# Substitutions in a nanobody directed at trigger factor

The target was the FKBP-type PPIase domain of trigger factor from Mycoplasmoides gallisepticum.

Target sequence: GDIAFLDFSGEIDNKAFEGGKAKNYELEIGSNSFIPGFEDQMVGMKVGEKRDLNLTFPKDYHEKTYAGKPVLFKVKLNSIKEVQLP

Starting nanobody, numbered sequentially along the chain: QVQLVESGGGLVQAGGSLRLACIASGRTSSIYYVAWFRQAPGKEREFVAAIRWSDGSAYYGESVKGRFTISRDNAKNTVYLQMNRLKPEDTAVYFCAANLVSVFRELKPRNFKFWGQGTQVTVSS

Co-folded model of the target and the binder:
């Protein structure tokens, strides 16, 4: 439900990779749109907090060069917006 | 920030071919994937093909693999979908879409931020 706005940058083997970086990206919490474990490792983050997320691309990932590889995401939570109806 | 305009749809007989074009404008240097999705009446949008903007790597849905080819012309900021050996079940509105990151688990409609208006493809038997 809630919308998180976050900066992130990803590294595989200590190197940045294309498409692994964004600033103030709008992520709907609960959507599970990102690779598995991303939202789970964000649990308990506070606005302004920076956190390293240690994840692995799925083995069946559509980009073979990333499939199954460990990835480090450096994340900063910029803000959270609660979505409510009147 | 990214605008997409499709063209090339129309009516074609089964076994025929069409070529769709998707022209991107705006902040096109930030695009990671351009993809084609399609939606038949009463059905959810289905992934057709995607191309990585930077190097042209292509990915295809199972129902179109071997019949459709996605390509791009970076000088014209244009992505093409060549559709060969068309079947009546290929009838749908075809949408061009773009995203900015490679962190998504799957190439699904909800993971694409920018969308064109759609172009109708009708394949008659």
């Amino acid at each position: 439900g809630d919308i998180a706005f976050l900066d992130f940058s990803g590294e595989i083997d200590n190197k940045a990779f294309e498409g692994g970086k964004a600033k103030n990206y709008e992520l709907e919490i609960g959507s599970n749109s990102f690779i598995p474990g991303f939202e789970d490792q964000m649990v308990g983050m506070k606005v302004g907090e920076k956190r390293d997320l240690n994840l692995t691309f799925p083995k069946d990932y559509h980009e073979k060069t990333y499939a199954g590889k460990p990835v480090l995401f450096k994340v900063k939570l910029n803000s959270i917006k609660e979505v409510q109806l009147p | 920030q990214v605008q997409l305009v499709e063209s090339g749809g129309g009516l074609v007989q089964a076994g025929g071919s069409l070529r769709l074009a998707c022209i991107a404008s705006g902040r096109t240097s930030s695009i990671y994937y351009v993809a084609w999705f399609r939606q038949a009446p009463g059905k959810e949008r289905e992934f057709v093909a995607a191309i990585r903007w930077s190097d042209g790597s292509a990915y295809y849905g199972e129902s179109v693999k071997g019949r459709f080819t996605i390509s791009r012309d970076n000088a014209k900021n244009t992505v093409y979908l060549q559709m060969n050996r068309l079947k009546p079940e290929d009838t749908a509105v075809y949408f061009c879409a773009a995203n900015l990151v490679s962190v998504f688990r799957e190439l699904k409609p909800r993971n694409f931020k920018f969308w064109g208006q759609g172009t109708q493809v009708t394949v008659s038997s």

All structures and changes in binding described here were computed, not measured in the laboratory.

## 1. S102P

With S102P in CDR3, the predicted association deteriorated relative to the baseline, the best design so far and at this point the starting nanobody. S102 had hydrogen-bonded to the backbone of target E18 and G19 and, through its own backbone, to target Y61. The variant could not be placed reliably. Proline lacks an amide hydrogen and restricts the backbone, which may have disrupted this network.

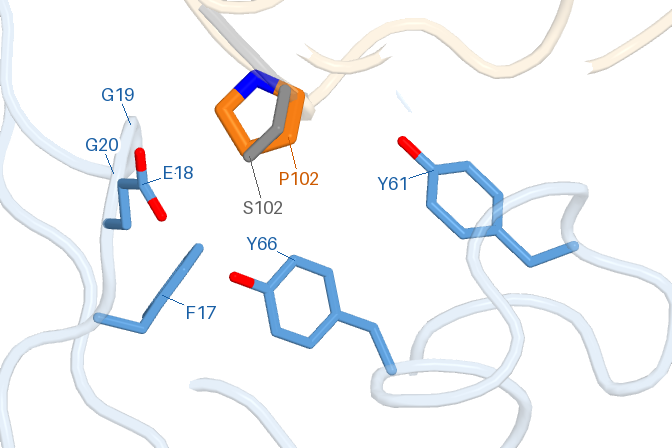
S102P near target E18, G19 and Y61, with the old side chain gray, the new one orange and target residues blue. Throughout, dashed lines are the polar contacts of just the one model drawn; only those that persist from model to model count as bonds in the text.

## 2. Y33N

Scoring of Y33N in CDR1 placed its predicted binding about level with the baseline. The tyrosine had lain against target H62 and E63 and hydrogen-bonded to both, whereas the shorter asparagine only grazed E63. Binder R52 gained a salt bridge with target E18 and binder Y59 a hydrogen bond to E63, perhaps compensating. Y33 was retained.

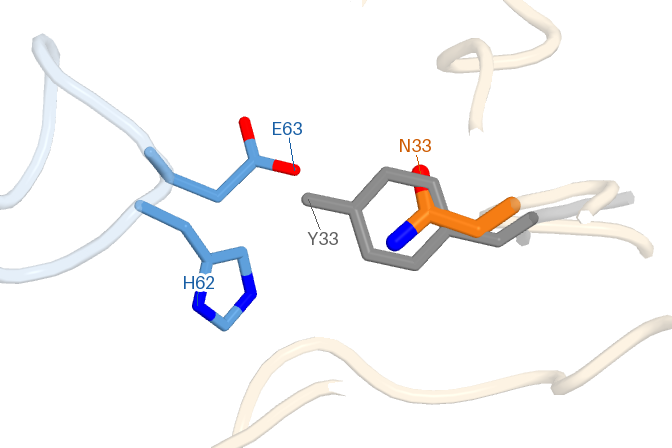
Y33N beside target H62 and E63.

## 3. R52E

The predicted affinity of the R52E variant came out behind the baseline. This CDR2 arginine had formed a salt bridge with target E63, and no dependable complex emerged once its charge was reversed. Glutamate was probably repelled by this acidic part of the target.

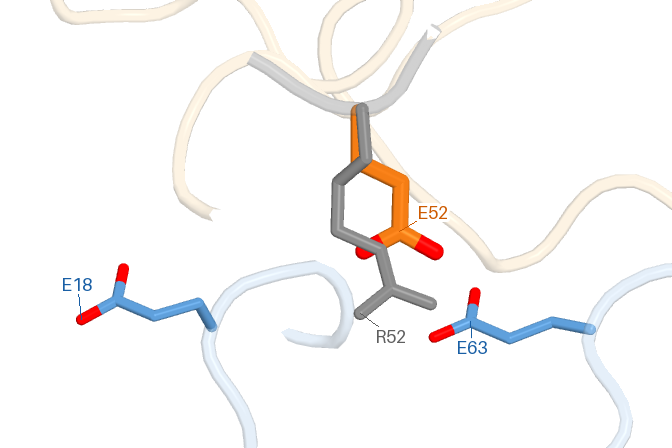
R52E with target E18 and E63.

## 4. L107K and N111Y

The modelled grip of the L107K/N111Y variant was far looser than before. In CDR3, L107 had rested against target H62 and N111 had hydrogen-bonded to target S33. The variant's position was uncertain, so the cost of adding a charge at one site could not be separated from that of adding a bulky ring at the other.

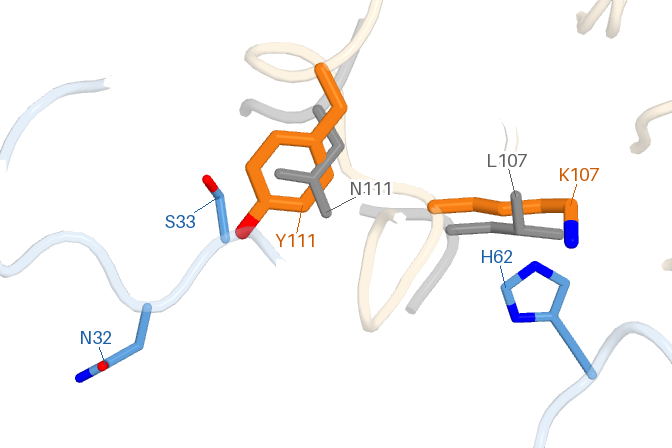
L107K and N111Y near target N32, S33 and H62.

## 5. S102A and V103I

For S102A with V103I, both in CDR3, predicted binding went up. Alanine gave up the serine's side-chain hydrogen bonding but preserved the backbone bonds to target G19 and Y61. Isoleucine kept the valine's backbone bond to target I35 and its contacts with F8, F34 and F73, and also reached target F17. Fuller occupation of this aromatic pocket was a plausible explanation, although neither substitution was tested alone. The pair was carried forward as the new baseline.

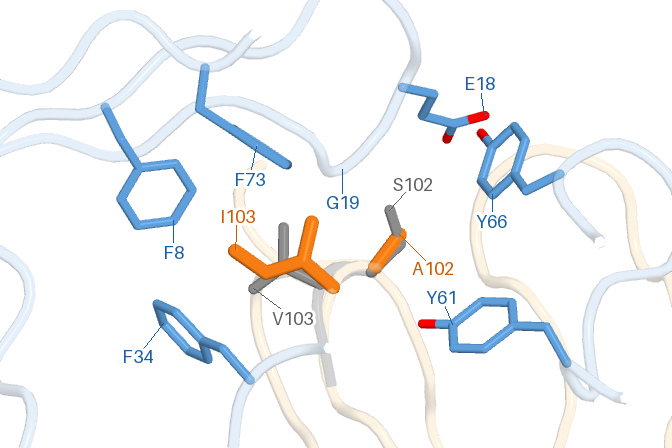
S102A and V103I among target F8, G19, F34, Y61 and F73.

## 6. V101A and R105Y

In silico, the affinity of the V101A/R105Y variant declined relative to the baseline. Within CDR3, V101 had touched target F8 and Y25, while R105 had lain against target P36 and made a backbone hydrogen bond with S33. No reliable arrangement was found. Lost nonpolar surface at 101 or a poorly accommodated ring at 105 could have been responsible.

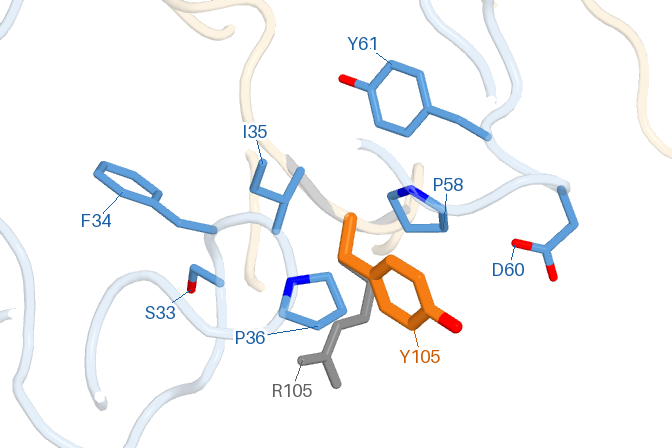
R105Y near target S33, I35 and P36.

## 7. Y59R and A102P

With Y59R and A102P, the predicted association deteriorated sharply. Y59 in CDR2 had contacted target H62, and A102 had supplied backbone bonds to target G19 and Y61. The model could not settle on a complex. The earlier result with proline at 102 made it a suspect, but the arginine might also have contributed.

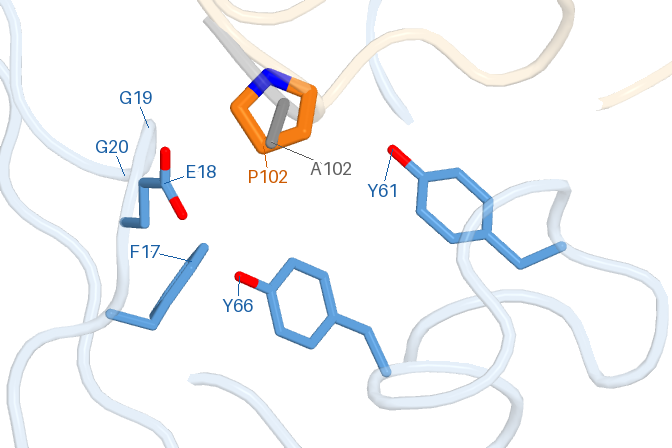
A102P near target E18, G19, Y61 and Y66.

## 8. L107I and R110K

Scoring of L107I with R110K placed predicted binding roughly level with the baseline. Both CDR3 substitutions were conservative. Isoleucine maintained the contact with target H62, and lysine hydrogen-bonded to the backbone of target S31, where arginine had only brushed S31 and S33. Binder Y59 also gained a hydrogen bond to target E63. These additions brought no evident benefit, and the pair was not kept.

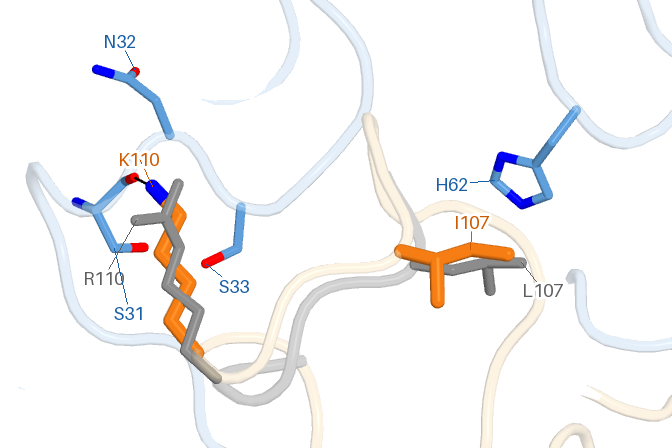
L107I and R110K with target S31, S33 and H62.

## 9. Y32F

The predicted affinity of the Y32F variant came out far ahead of the baseline. Removing the hydroxyl from this CDR1 residue eliminated its hydrogen bond to target E63, but the ring stayed against E18, G19 and E63 and now met Y66. Binder R52 gained a salt bridge with target E18 and hydrogen bonds to T65 and Y66. Binder Y33 lost its packing against E63, I103 its contact with target F17, and N111 its bond to target S33.

The hydroxyl may have prevented the ring and R52 from seating well together, so that its hydrogen bond cost more than it provided. Y32F joined the baseline.

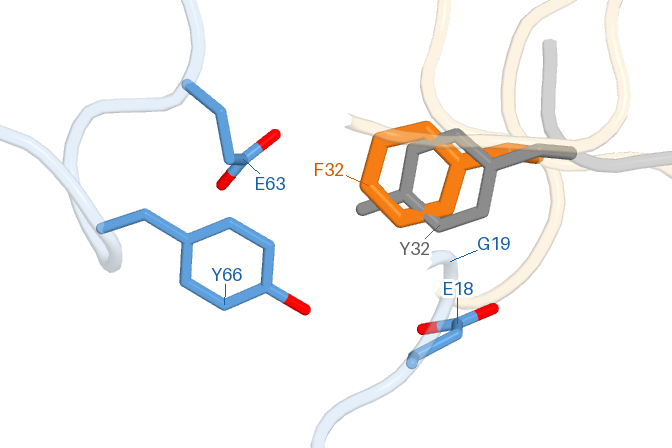
Y32F against target E18, G19, E63 and Y66.

## 10. A102P and R105S

The modelled grip of the A102P/R105S variant was much looser than before, and its placement was unreliable. A102 had nestled against target G19 and Y66, and R105 against target P36, each also making backbone hydrogen bonds. Proline could again have distorted CDR3, while the short serine may have given up the P36 contact.

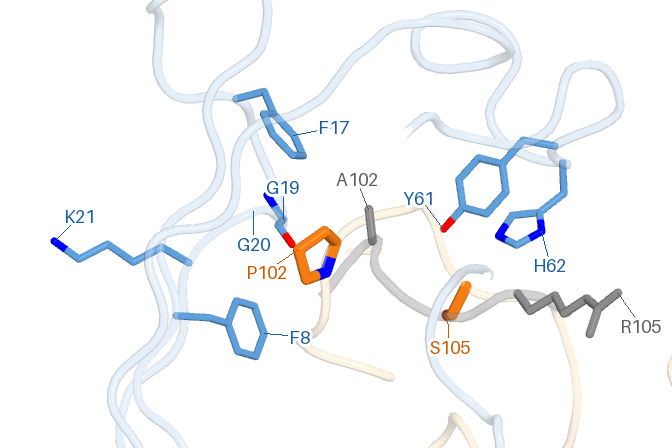
A102P and R105S, with the variant superimposed on the earlier design's pose, near target F8, G19, Y61 and H62.

## 11. L100E and I103A

For L100E with I103A, predicted binding went down. CDR3 position 100 made only marginal contact with target G19 as either residue. Alanine at 103 kept the backbone bond to target I35 and still touched F8, F34 and F73, but no longer reached F38, as isoleucine did in this baseline. An underfilled pocket was a likely cause, though the added negative charge could not be excluded.

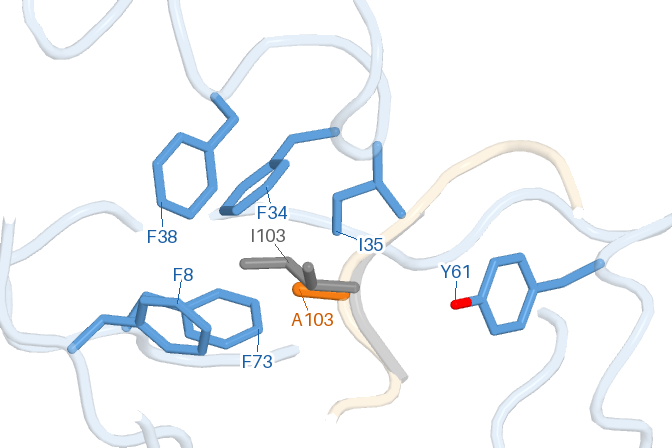
I103A among target F8, F34, F38 and F73.

## 12. I103N and R105M

In silico, the affinity of the I103N/R105M variant fell far below the baseline, and no trustworthy complex was obtained. Asparagine offered a polar amide to the target's phenylalanine pocket, where it would probably have lacked hydrogen-bonding partners. Methionine removed the charge from the residue that had bordered target P36, and its share of the loss remained unknown.

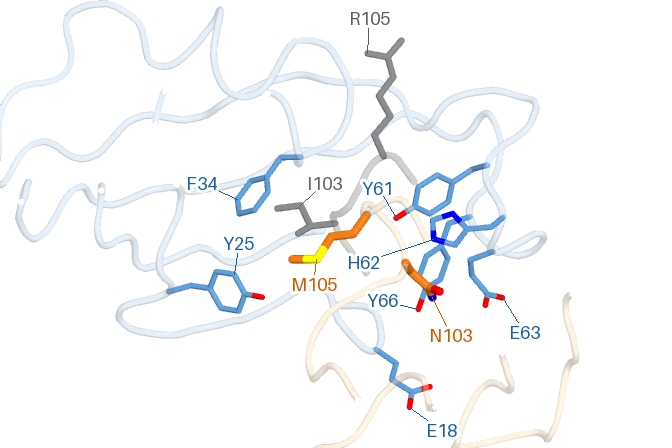
I103N and R105M, with the variant superimposed on the earlier design's pose, near target Y25, F34, Y61 and H62.

## 13. V101T

With V101T, the predicted association deteriorated. Threonine resembles valine in shape but carries a hydroxyl in place of a methyl group. It still touched target F8 but lost Y25, while binder Y59 and I103 lost contact with target H62 and F38, respectively. This isolated substitution suggested that the aromatic surface preferred a fully nonpolar neighbor.

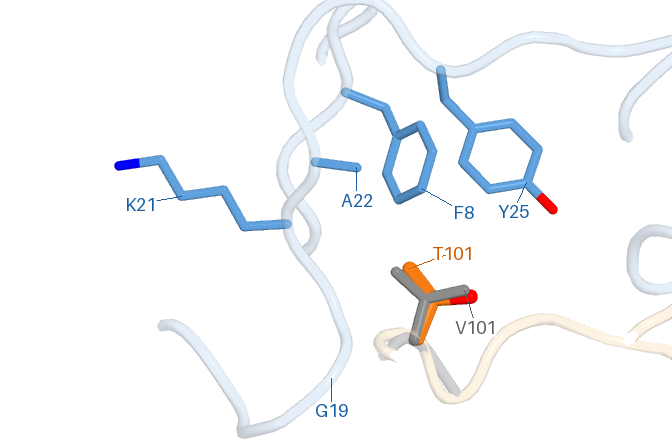
V101T beside target F8, K21 and Y25.

## 14. L107Y and R110K

Scoring of L107Y with R110K placed predicted binding below the baseline. Tyrosine preserved the contact with target H62, and lysine again bonded to the backbone of target S31. Binder I103 gained target F17 and F57, and binder F104 gained H62. However, binder F32 and R52 both lost target Y66, and binder Y59 lost H62. The larger ring may have shifted the nanobody at the expense of its CDR1 and CDR2 contacts.

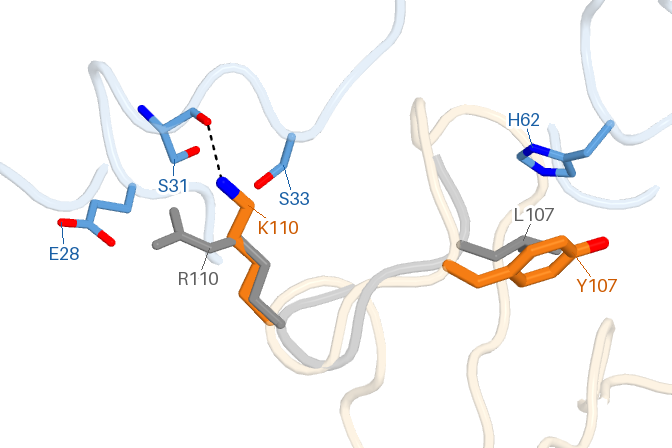
L107Y and R110K with target S31, S33 and H62.

## 15. F32K

The predicted affinity of the F32K variant came out far behind the baseline. Lysine stayed against target E18 and G19 and formed a salt bridge with E18, but lost the ring's contacts with E63 and Y66. Binder R52 lost its own bridge to E18 and its bond to Y66, and binder I103 exchanged target F38 for F17. New hydrogen bonds from binder R110 and N111 to target S31 and S33 did not compensate. Lysine seemed to compete with R52 while failing to supply the ring's flat surface.

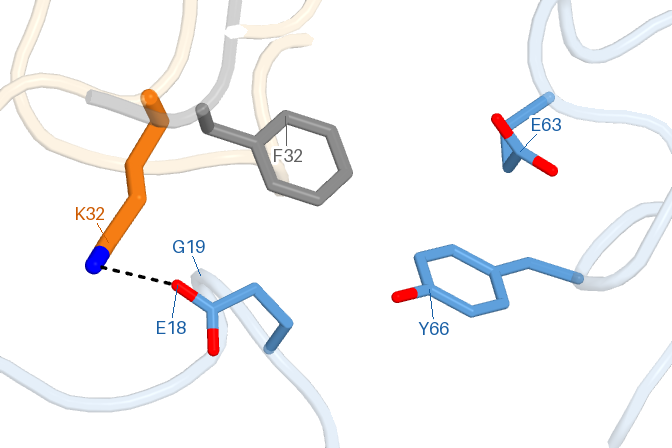
F32K with target E18, G19, E63 and Y66.

## 16. A58T

The modelled grip of the A58T variant was no tighter or looser than before. Neither residue at this CDR2 position made persistent contact with the target, which probably explained the indifference. A58 was retained.

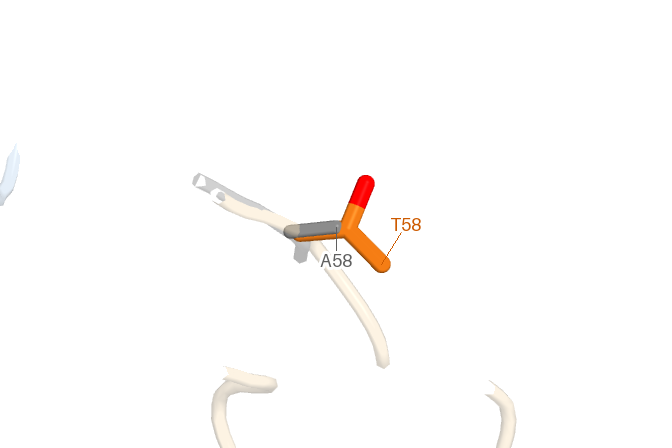
A58T, with no target residue close enough to be drawn.

## 17. F104L and L107A

For F104L with L107A, both in CDR3, predicted binding went down steeply. Leucine at 104 kept the contacts with target S33 and F34 and the backbone bond to Y61, but lost Y25. Alanine at 107 no longer held target H62. Binder F32 lost target Y66, and R52 its bonds to T65 and Y66, although binder Y33 gained a bond to H62 and I103 reached target F17 and F57. Shrinking both hydrophobic side chains presumably loosened the fit, but their individual effects were unresolved.

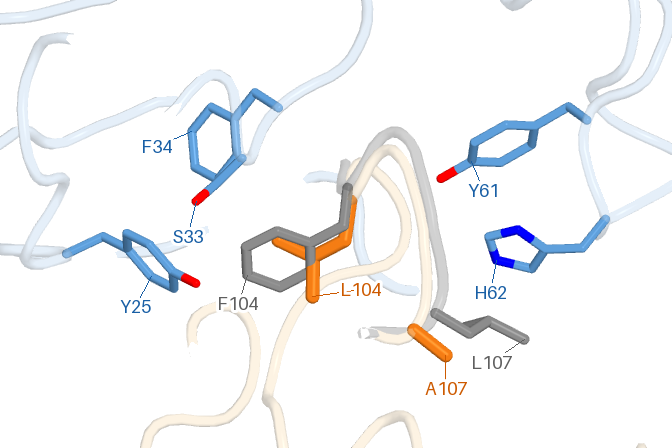
F104L and L107A among target Y25, S33, F34, Y61 and H62.

## 18. R110K

In silico, the affinity of the R110K variant was on par with the baseline, and the substitution was not adopted. Like arginine, lysine only skimmed target S31 and S33. Its neutrality here pointed to L107Y as the likelier cause of the decline in trial 14.

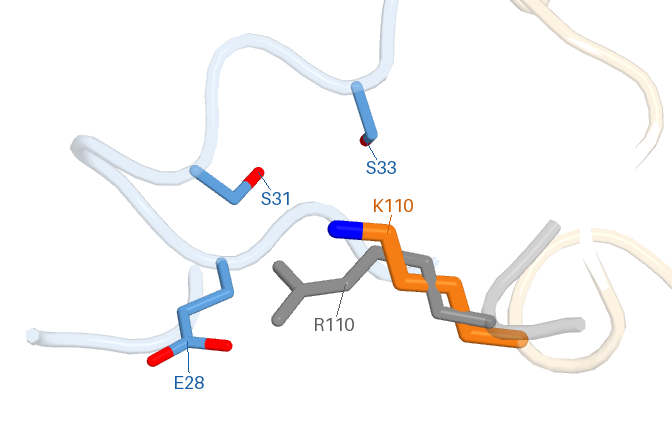
R110K near target E28, S31 and S33.

## 19. A102P and I103V

With A102P and I103V, the predicted association deteriorated greatly. The baseline's backbone bonds to target G19, Y61 and I35 could not be followed, because the variant had no dependable placement. Valine had occupied the pocket in the starting design, whereas every variant with P102 had lost predicted binding, making proline the more probable cause.

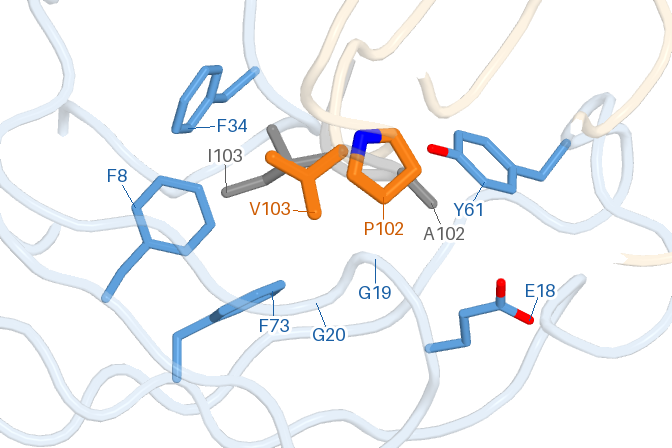
A102P and I103V near target F8, G19, F34, Y61 and F73.

## The final design and the target's preferences

The best design came from trial 9 and carried Y32F, S102A and V103I. Its predicted binding was far better than that of the start, although confidence in the modelled interface was only moderate.

Final sequence: QVQLVESGGGLVQAGGSLRLACIASGRTSSIFYVAWFRQAPGKEREFVAAIRWSDGSAYYGESVKGRFTISRDNAKNTVYLQMNRLKPEDTAVYFCAANLVAIFRELKPRNFKFWGQGTQVTVSS

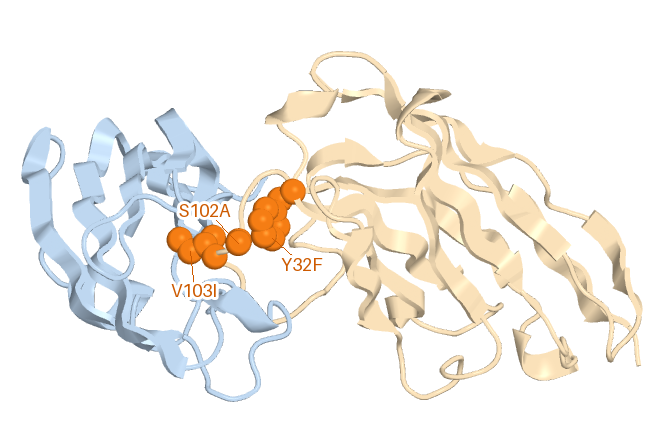
The final complex, with the target pale blue, the binder pale orange and side chains that differ from the start as orange spheres.

The predictions favored a hydrophobic CDR3 secured by backbone hydrogen bonds to target G19, S33, I35 and Y61. Its core was nonpolar V101 against target F8 and Y25, small A102 against G19 and Y66, and I103 in the pocket of F8, F34, F38 and F73. Aromatic F104 covered target Y25 and F34, R105 bordered P36, and leucine or isoleucine at 107 suited H62. Much of this evidence came from paired substitutions.

Outside CDR3, the predictions favored phenylalanine over tyrosine or lysine at binder position 32, with positively charged R52 engaging target E18 and E63. Binder positions 33, 58 and 110 tolerated the substitutions tried. The changes to avoid, on this computed evidence, were proline at 102, a negative charge at 52, lysine at 32, polarity at 101 and, less certainly, a small or polar residue at 103, a smaller one at 104 or a markedly different size at 107.